Reshaping a minibinder against a MarR family regulator

The binder covers a surface made of short strands, their neighboring loops and parts of the flanking helices on a MarR family DNA-binding transcriptional regulator from Rhodobacterales. This surface mixes exposed hydrophobic side chains with charges of both signs. The 64-residue binder meets it with its first two helices and the loop between them.

Target sequence: MTDHDKIEKRVGLVFQHVARLRSRYFDQKLAEHGLTAAQVYALNYLFREDGLTQVELARYLGIGTVAVSGLIDRLEAANWVIRKPDTRDRRSNRIWLLPAAAEKKHALQDSGNAVNLASMAGLSSDEVDQLLDMMHKIRKNLLEALKDDPEIVLPPRDKK

Starting binder: SVKEKLRFLGDTRDTKGNPDLRAKYKKPTKQIFDYYHKLLLKDGEYDAAKELKEVYDEAMAELN

Structure prediction before any mutation:
Amino acid sequence: MTDHDKIEKRVGLVFQHVARLRSRYFDQKLAEHGLTAAQVYALNYLFREDGLTQVELARYLGIGTVAVSGLIDRLEAANWVIRKPDTRDRRSNRIWLLPAAAEKKHALQDSGNAVNLASMAGLSSDEVDQLLDMMHKIRKNLLEALKDDPEIVLPPRDKK
Amino acid sequence: SVKEKLRFLGDTRDTKGNPDLRAKYKKPTKQIFDYYHKLLLKDGEYDAAKELKEVYDEAMAELN
Repeated sequence: MTDHDKIEKRVGLVFQHVARLRSRYFDQKLAEHGLTAAQVYALNYLFREDGLTQVELARYLGIGTVAVSGLIDRLEAANWVIRKPDTRDRRSNRIWLLPAAAEKKHALQDSGNAVNLASMAGLSSDEVDQLLDMMHKIRKNLLEALKDDPEIVLPPRDKK
Repeated sequence: SVKEKLRFLGDTRDTKGNPDLRAKYKKPTKQIFDYYHKLLLKDGEYDAAKELKEVYDEAMAELN
């Protein structure tokens, strides 16, 4: 067994465990708000830019449009957002924050910050920056590998 | 912007003149206006508050 094979085995296990544990912890922090991690990721994009379409949200979230529609259904039912067809393109729903979401923005950000603080404990700021750079490279590689999956809406651009 | 949100919710072209569908957007439109208008007044942004009220009145006129 090569050193590459050993690294591959360890990386895959750790990657999967970290993602699952982080999501579980975030769900626990969000339970008092009646939200899941997936729902808050969608809200976070709307906090950055209100009135996004469901297609734009799917692109930013890296998930299918059916999955984002289900998230929006639940957010709308709980009075976090309102969905309305775009008058110029009726196939395209635009999603707008309601005041309940605006009032909770900082509390949701505090919940996300608490998860980050707990999970990054013992890392320096330089180490966190290096980790982010490596994770962006990994995400870019995975998006490329998934480019032919018809169920995945890829981000249109990652420009700065 | 909040004004764009109110104009979007007040645009009745997507409801095809259906009063029940128009009614769906009355409450959210009022909730949004009340919340942000109060914030603008609290921050002393009186010209912006007046502008927001004008957009809101137009939106509610369309929704009624």

All structures and outcomes here are computed predictions, untested by experiment. Each mutant is built on the baseline, the best design so far, and compared with it. Residues mentioned with numbers below 50 are the binder's, and those from D50 upward are the target's.

The first mutant is K24I, in helix 2, where the lysine forms a salt bridge with the target's E76. Predicted affinity falls sharply, and the mutant is dropped. No reliable bound structure emerges. Isoleucine cannot pair with a carboxylate, so losing the salt bridge is a likely cause.

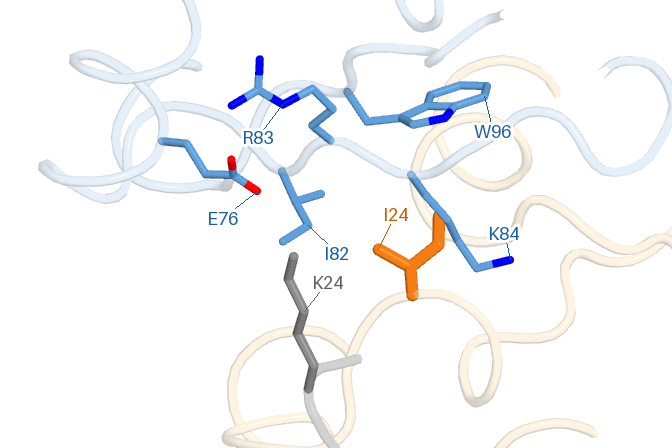
K24I is laid onto the earlier pose near target E76 and I82, with the old side chain gray, the new one orange and target residues blue. Each close-up shows one of several predicted models, with close polar atoms joined by dashes; the text follows the consensus of the predictions, so the two can differ.

In R13E/Y25W/Y35K, the loop's R13 starts against T87. On helix 2, Y25 lies on I82 and K84 and hydrogen bonds to the R83 backbone, while Y35 covers P99, A102 and E103. The combination is expected to hurt badly. Its placement is uncertain, and the charge reversal cannot be separated from the changes to the tyrosines.

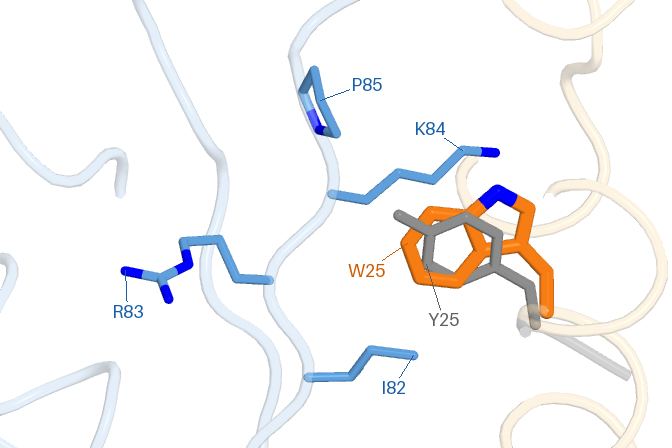
Y25W is shown with target I82, R83, K84 and P85.

P28A replaces a helix 2 proline that rests on I82. Predicted affinity rises, and this mutant becomes the baseline. Alanine still touches I82, K24 now reaches it too, and E4 settles against W96. The binder's K16 also no longer sits near the like-charged R90. Proline lacks the amide hydrogen that a regular helix uses, so alanine may let the helix seat better while adding no bulk.

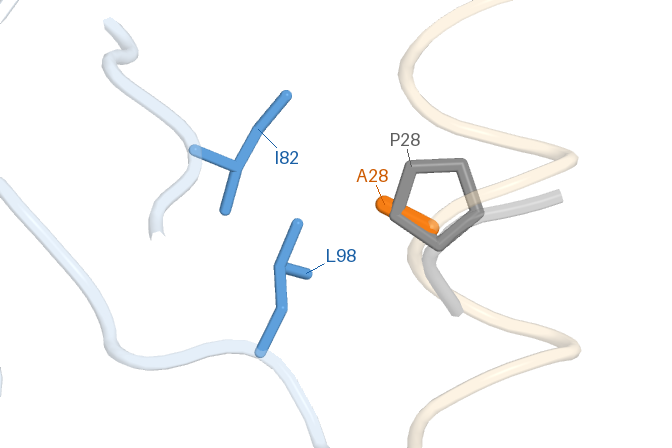
P28A is shown with target I82 and L98.

R13N/D14W/Y25F alters the T87 contact at R13, the strand contacts of Y25, and the loop's D14, which lies against K84 and P85 and forms a salt bridge with K84. Predicted affinity drops steeply, so the baseline stays. N13 only grazes T87, W14 keeps just P85, and F25 retains its packing without the hydrogen bond. Losing the charge opposite K84 may matter, though the substitutions are not tested separately.

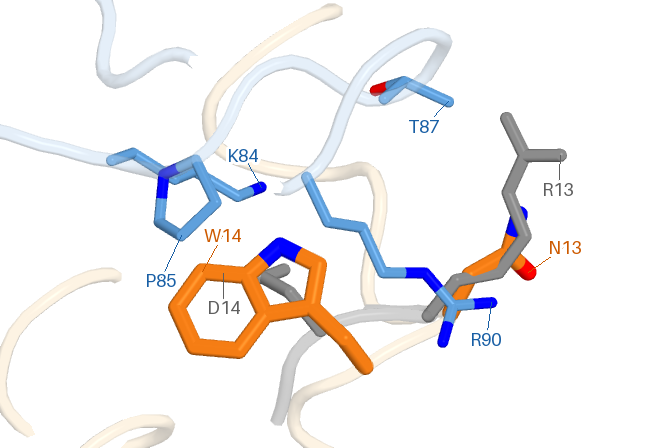
D14W and R13N are shown with target K84, P85, T87 and R90.

K5I/D11Y/D14E changes D14 along with two other charged residues. K5, in helix 1, pairs with D50, lies on W96 and hydrogen bonds to the L97 backbone. The loop's D11 touches T87 and makes a backbone hydrogen bond to K84. This mutant is expected to hurt greatly. Y11 preserves the old contacts, but I5 keeps only W96, and E14 trades K84 for a salt bridge with R90. The new pairing apparently cannot make up for what is lost.

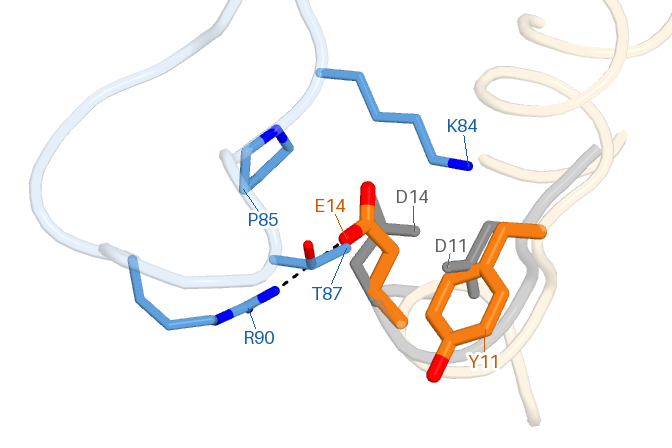
D14E and D11Y are shown with target K84, P85, T87 and R90.

D11H/A28W/Y35V involves D11 beside K84 and T87, A28 on I82, and Y35 over P99, A102 and E103. The result is a large fall in predicted affinity. Without a dependable pose, crowding by tryptophan in a space that suits alanine is only a guess.

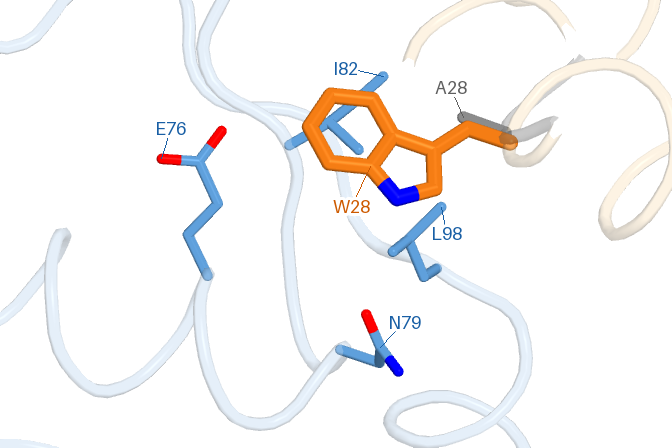
A28W is shown with target E76, N79, I82 and L98.

F8Y/K24M/Y35K reaches the middle of the interface. F8, in helix 1, nestles among K84, P85, D86, R94 and W96, with a backbone hydrogen bond to K84. K24 contacts E76 and I82, and Y35 lies on the P99 patch. Predicted affinity falls far below the baseline, and the binder finds no convincing position. Like isoleucine, methionine cannot pair with E76, which could account for part of the loss.

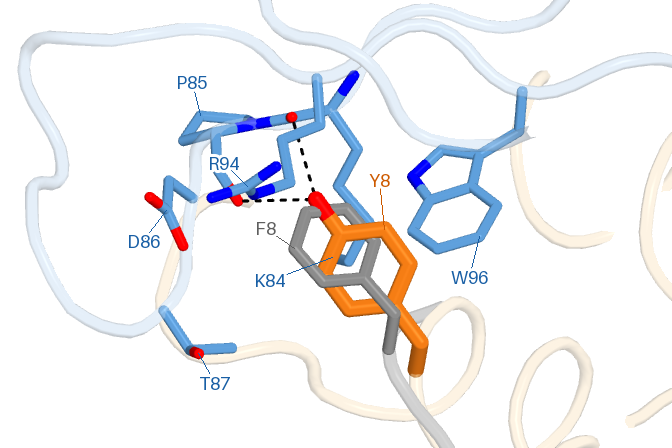
F8Y is shown with target K84, P85, D86, R94 and W96.

L9G/I32M/Y35F changes L9, which touches I82 from helix 1, I32, which rests on L98 and P99 from helix 2, and Y35 alongside it. Together they are expected to hurt severely. The pose is unresolved, although glycine could both remove hydrophobic contact and loosen helix 1.

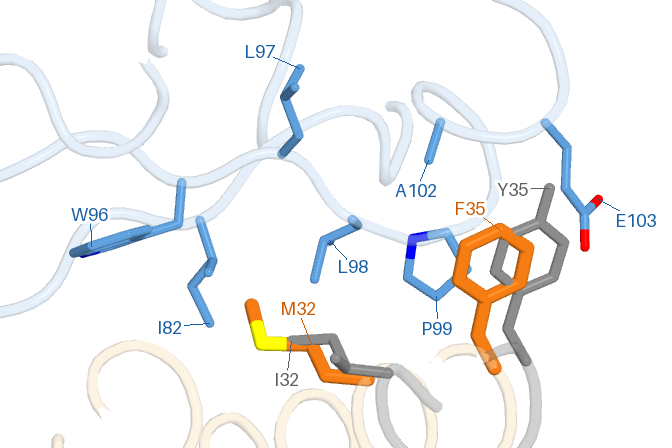
Y35F and I32M are shown with target L98, P99, A102 and E103.

F8Y/D11L/Y35F revisits F8 between K84 and W96, D11 by K84 and T87, and Y35 on the P99 patch. Predicted affinity falls, and the baseline holds. Y8 hydrogen bonds to the backbone of P85, D86 and T87, but loses R94 and the bond to K84. L11 leaves T87, D14 stops packing on K84, and F35 keeps the tyrosine's contacts. Extra hydrogen bonds need not pay if they displace good packing.

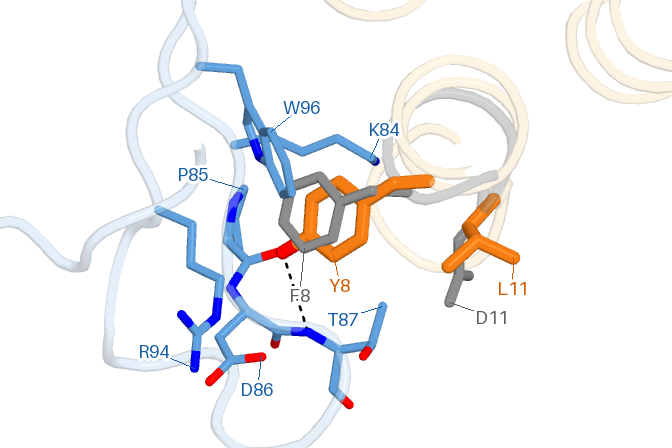
F8Y and D11L are shown with target K84, T87, R94 and W96.

R13K swaps one positive side chain for another where the loop touches T87. Predicted affinity is essentially unchanged, and the substitution is not adopted. K13 makes a backbone hydrogen bond to R90 instead, while D14 loses P85. Arginine's contact with T87 therefore seems replaceable.

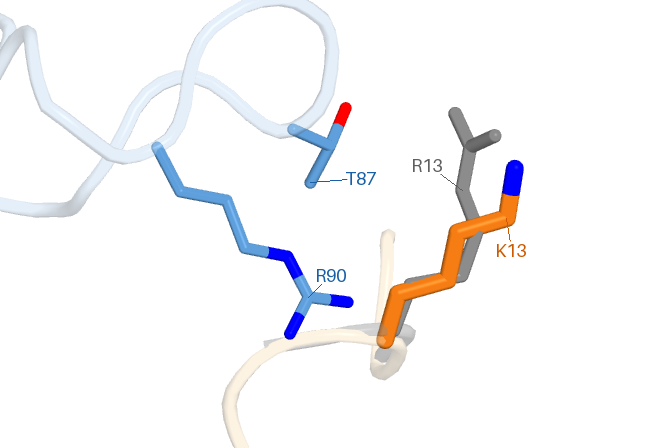
R13K is shown with target T87 and R90.

L9I/K24R/Y35F makes conservative changes to L9 on I82, K24 between E76 and I82, and Y35 on the P99 patch. The set is expected to hurt. I9 shifts to W96 and makes a backbone hydrogen bond to K84, while F35 packs as before. R24 no longer pairs with E76 and scarcely reaches I82, and the salt bridge from D14 to K84 also disappears. Keeping a charge evidently does not guarantee keeping its partner.

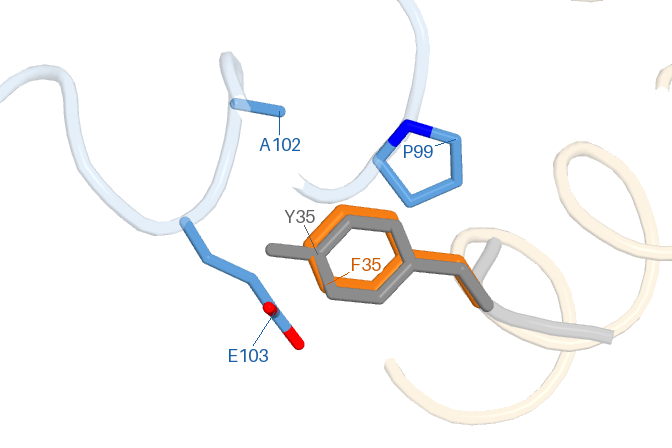
Y35F is shown with target P99, A102 and E103.

D14A/K24R/Y35D replaces the partners of K84 and E76, along with the ring over P99, A102 and E103. Predicted affinity falls heavily, with no trustworthy complex to inspect. A14 cannot form a salt bridge, and D35 would bring a negative charge near E103, so either could contribute.

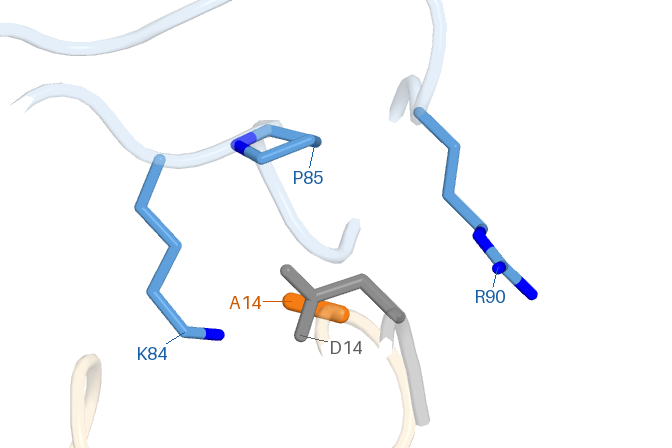
D14A is laid onto the earlier pose beside target K84, P85 and R90.

K5R changes only the lysine that engages D50, W96 and L97. Predicted affinity falls, so lysine stays. Arginine keeps all those interactions, but E4 loses W96 and I32 loses P99. The local contacts do not explain the result, though the larger group may nudge the whole binder.

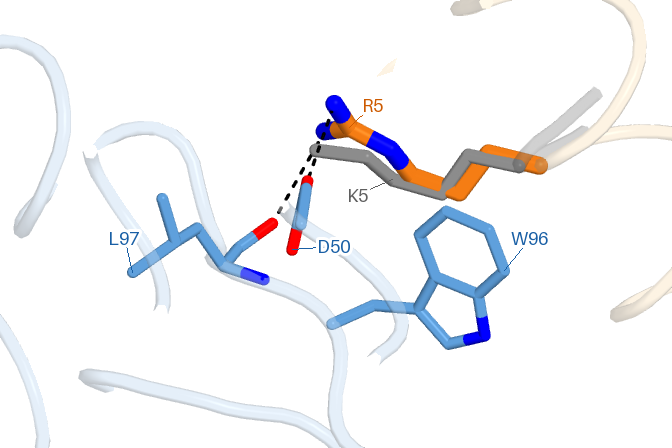
K5R is shown with target D50, W96 and L97.

D11P/Y25M/I32A alters D11 at K84 and T87, Y25 on the I82 to K84 strand, and I32 on L98 and P99. This is expected to hurt considerably, and the binder cannot be placed with confidence. Proline may distort the loop, while the other substitutions remove an aromatic ring and hydrophobic bulk.

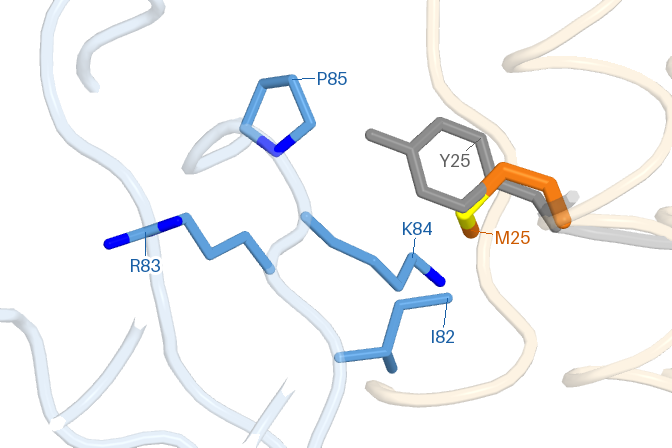
Y25M is shown with target I82, R83, K84 and P85.

A28L enlarges the alanine facing I82. Predicted affinity falls, and alanine remains. Leucine reaches L98 as well as I82, but K24 leaves I82, and K84 loses both its backbone bond with F8 and its packing with D14. The bulk probably props the binder away from the strand, which also fits the earlier result with tryptophan.

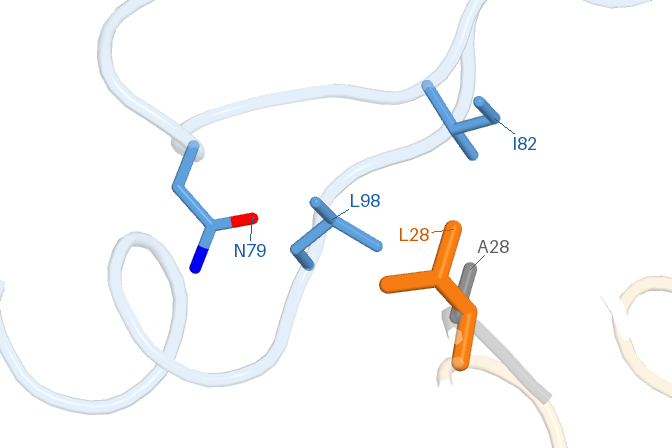
A28L is shown with target N79, I82 and L98.

F8H/R13K/T15S changes F8 amid K84, P85, D86, R94 and W96, R13 against T87, and the loop's T15, which has no lasting target contact. The combination is expected to help and becomes the baseline. H8 keeps the packing on K84, R94 and W96 and hydrogen bonds to W96 and the P85 backbone. K13 only brushes R90, S15 stays clear of the target, D14 stops packing on K84, and Y25 loses its bond to R83. A compact polar ring may suit this partly polar pocket. Since R13K alone changes little, F8H is a plausible source of the gain, but T15S or a joint effect cannot be excluded.

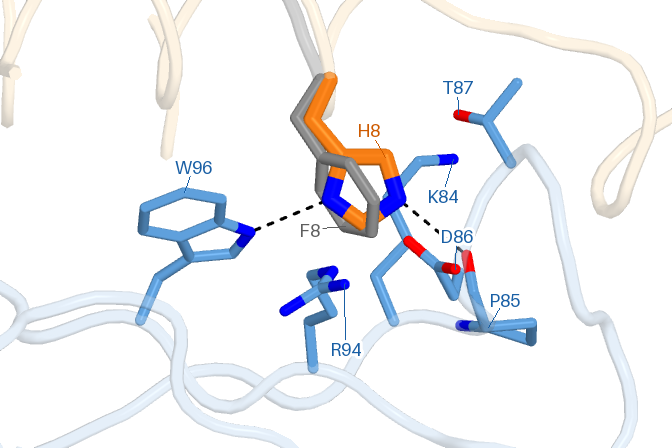
F8H is shown with target K84, P85, R94 and W96.

The best design overall carries F8H/R13K/T15S/P28A. Its interface is modelled with confidence, and its predicted affinity is far above that of the start.

Final binder: SVKEKLRHLGDTKDSKGNPDLRAKYKKATKQIFDYYHKLLLKDGEYDAAKELKEVYDEAMAELN

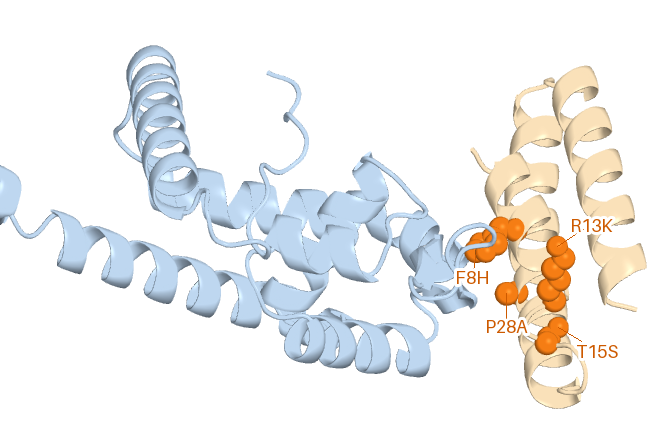
The final complex is shown with the target pale blue, the binder pale orange and side chains that differ from the start as orange spheres.

Against this target, the predictions favor hydrophobic and aromatic packing framed by well-placed salt bridges. Single substitutions support lysine at 5, facing D50 and W96, lysine at 24, facing E76, and a small, helix-friendly alanine at 28, against I82. Position 13 accepts arginine or lysine. The remaining evidence comes from combined substitutions and is less certain. It favors histidine at 8 among K84, R94 and W96, aspartate at 14 opposite K84, and D11 with its backbone bond to K84. It also favors keeping L9 and Y25 on I82, I32 on L98 and P99, and Y35 over P99, A102 and E103. The changes to avoid are proline or bulk at 28, removal of the paired charges, and arginine in place of the lysines at 5 and perhaps 24.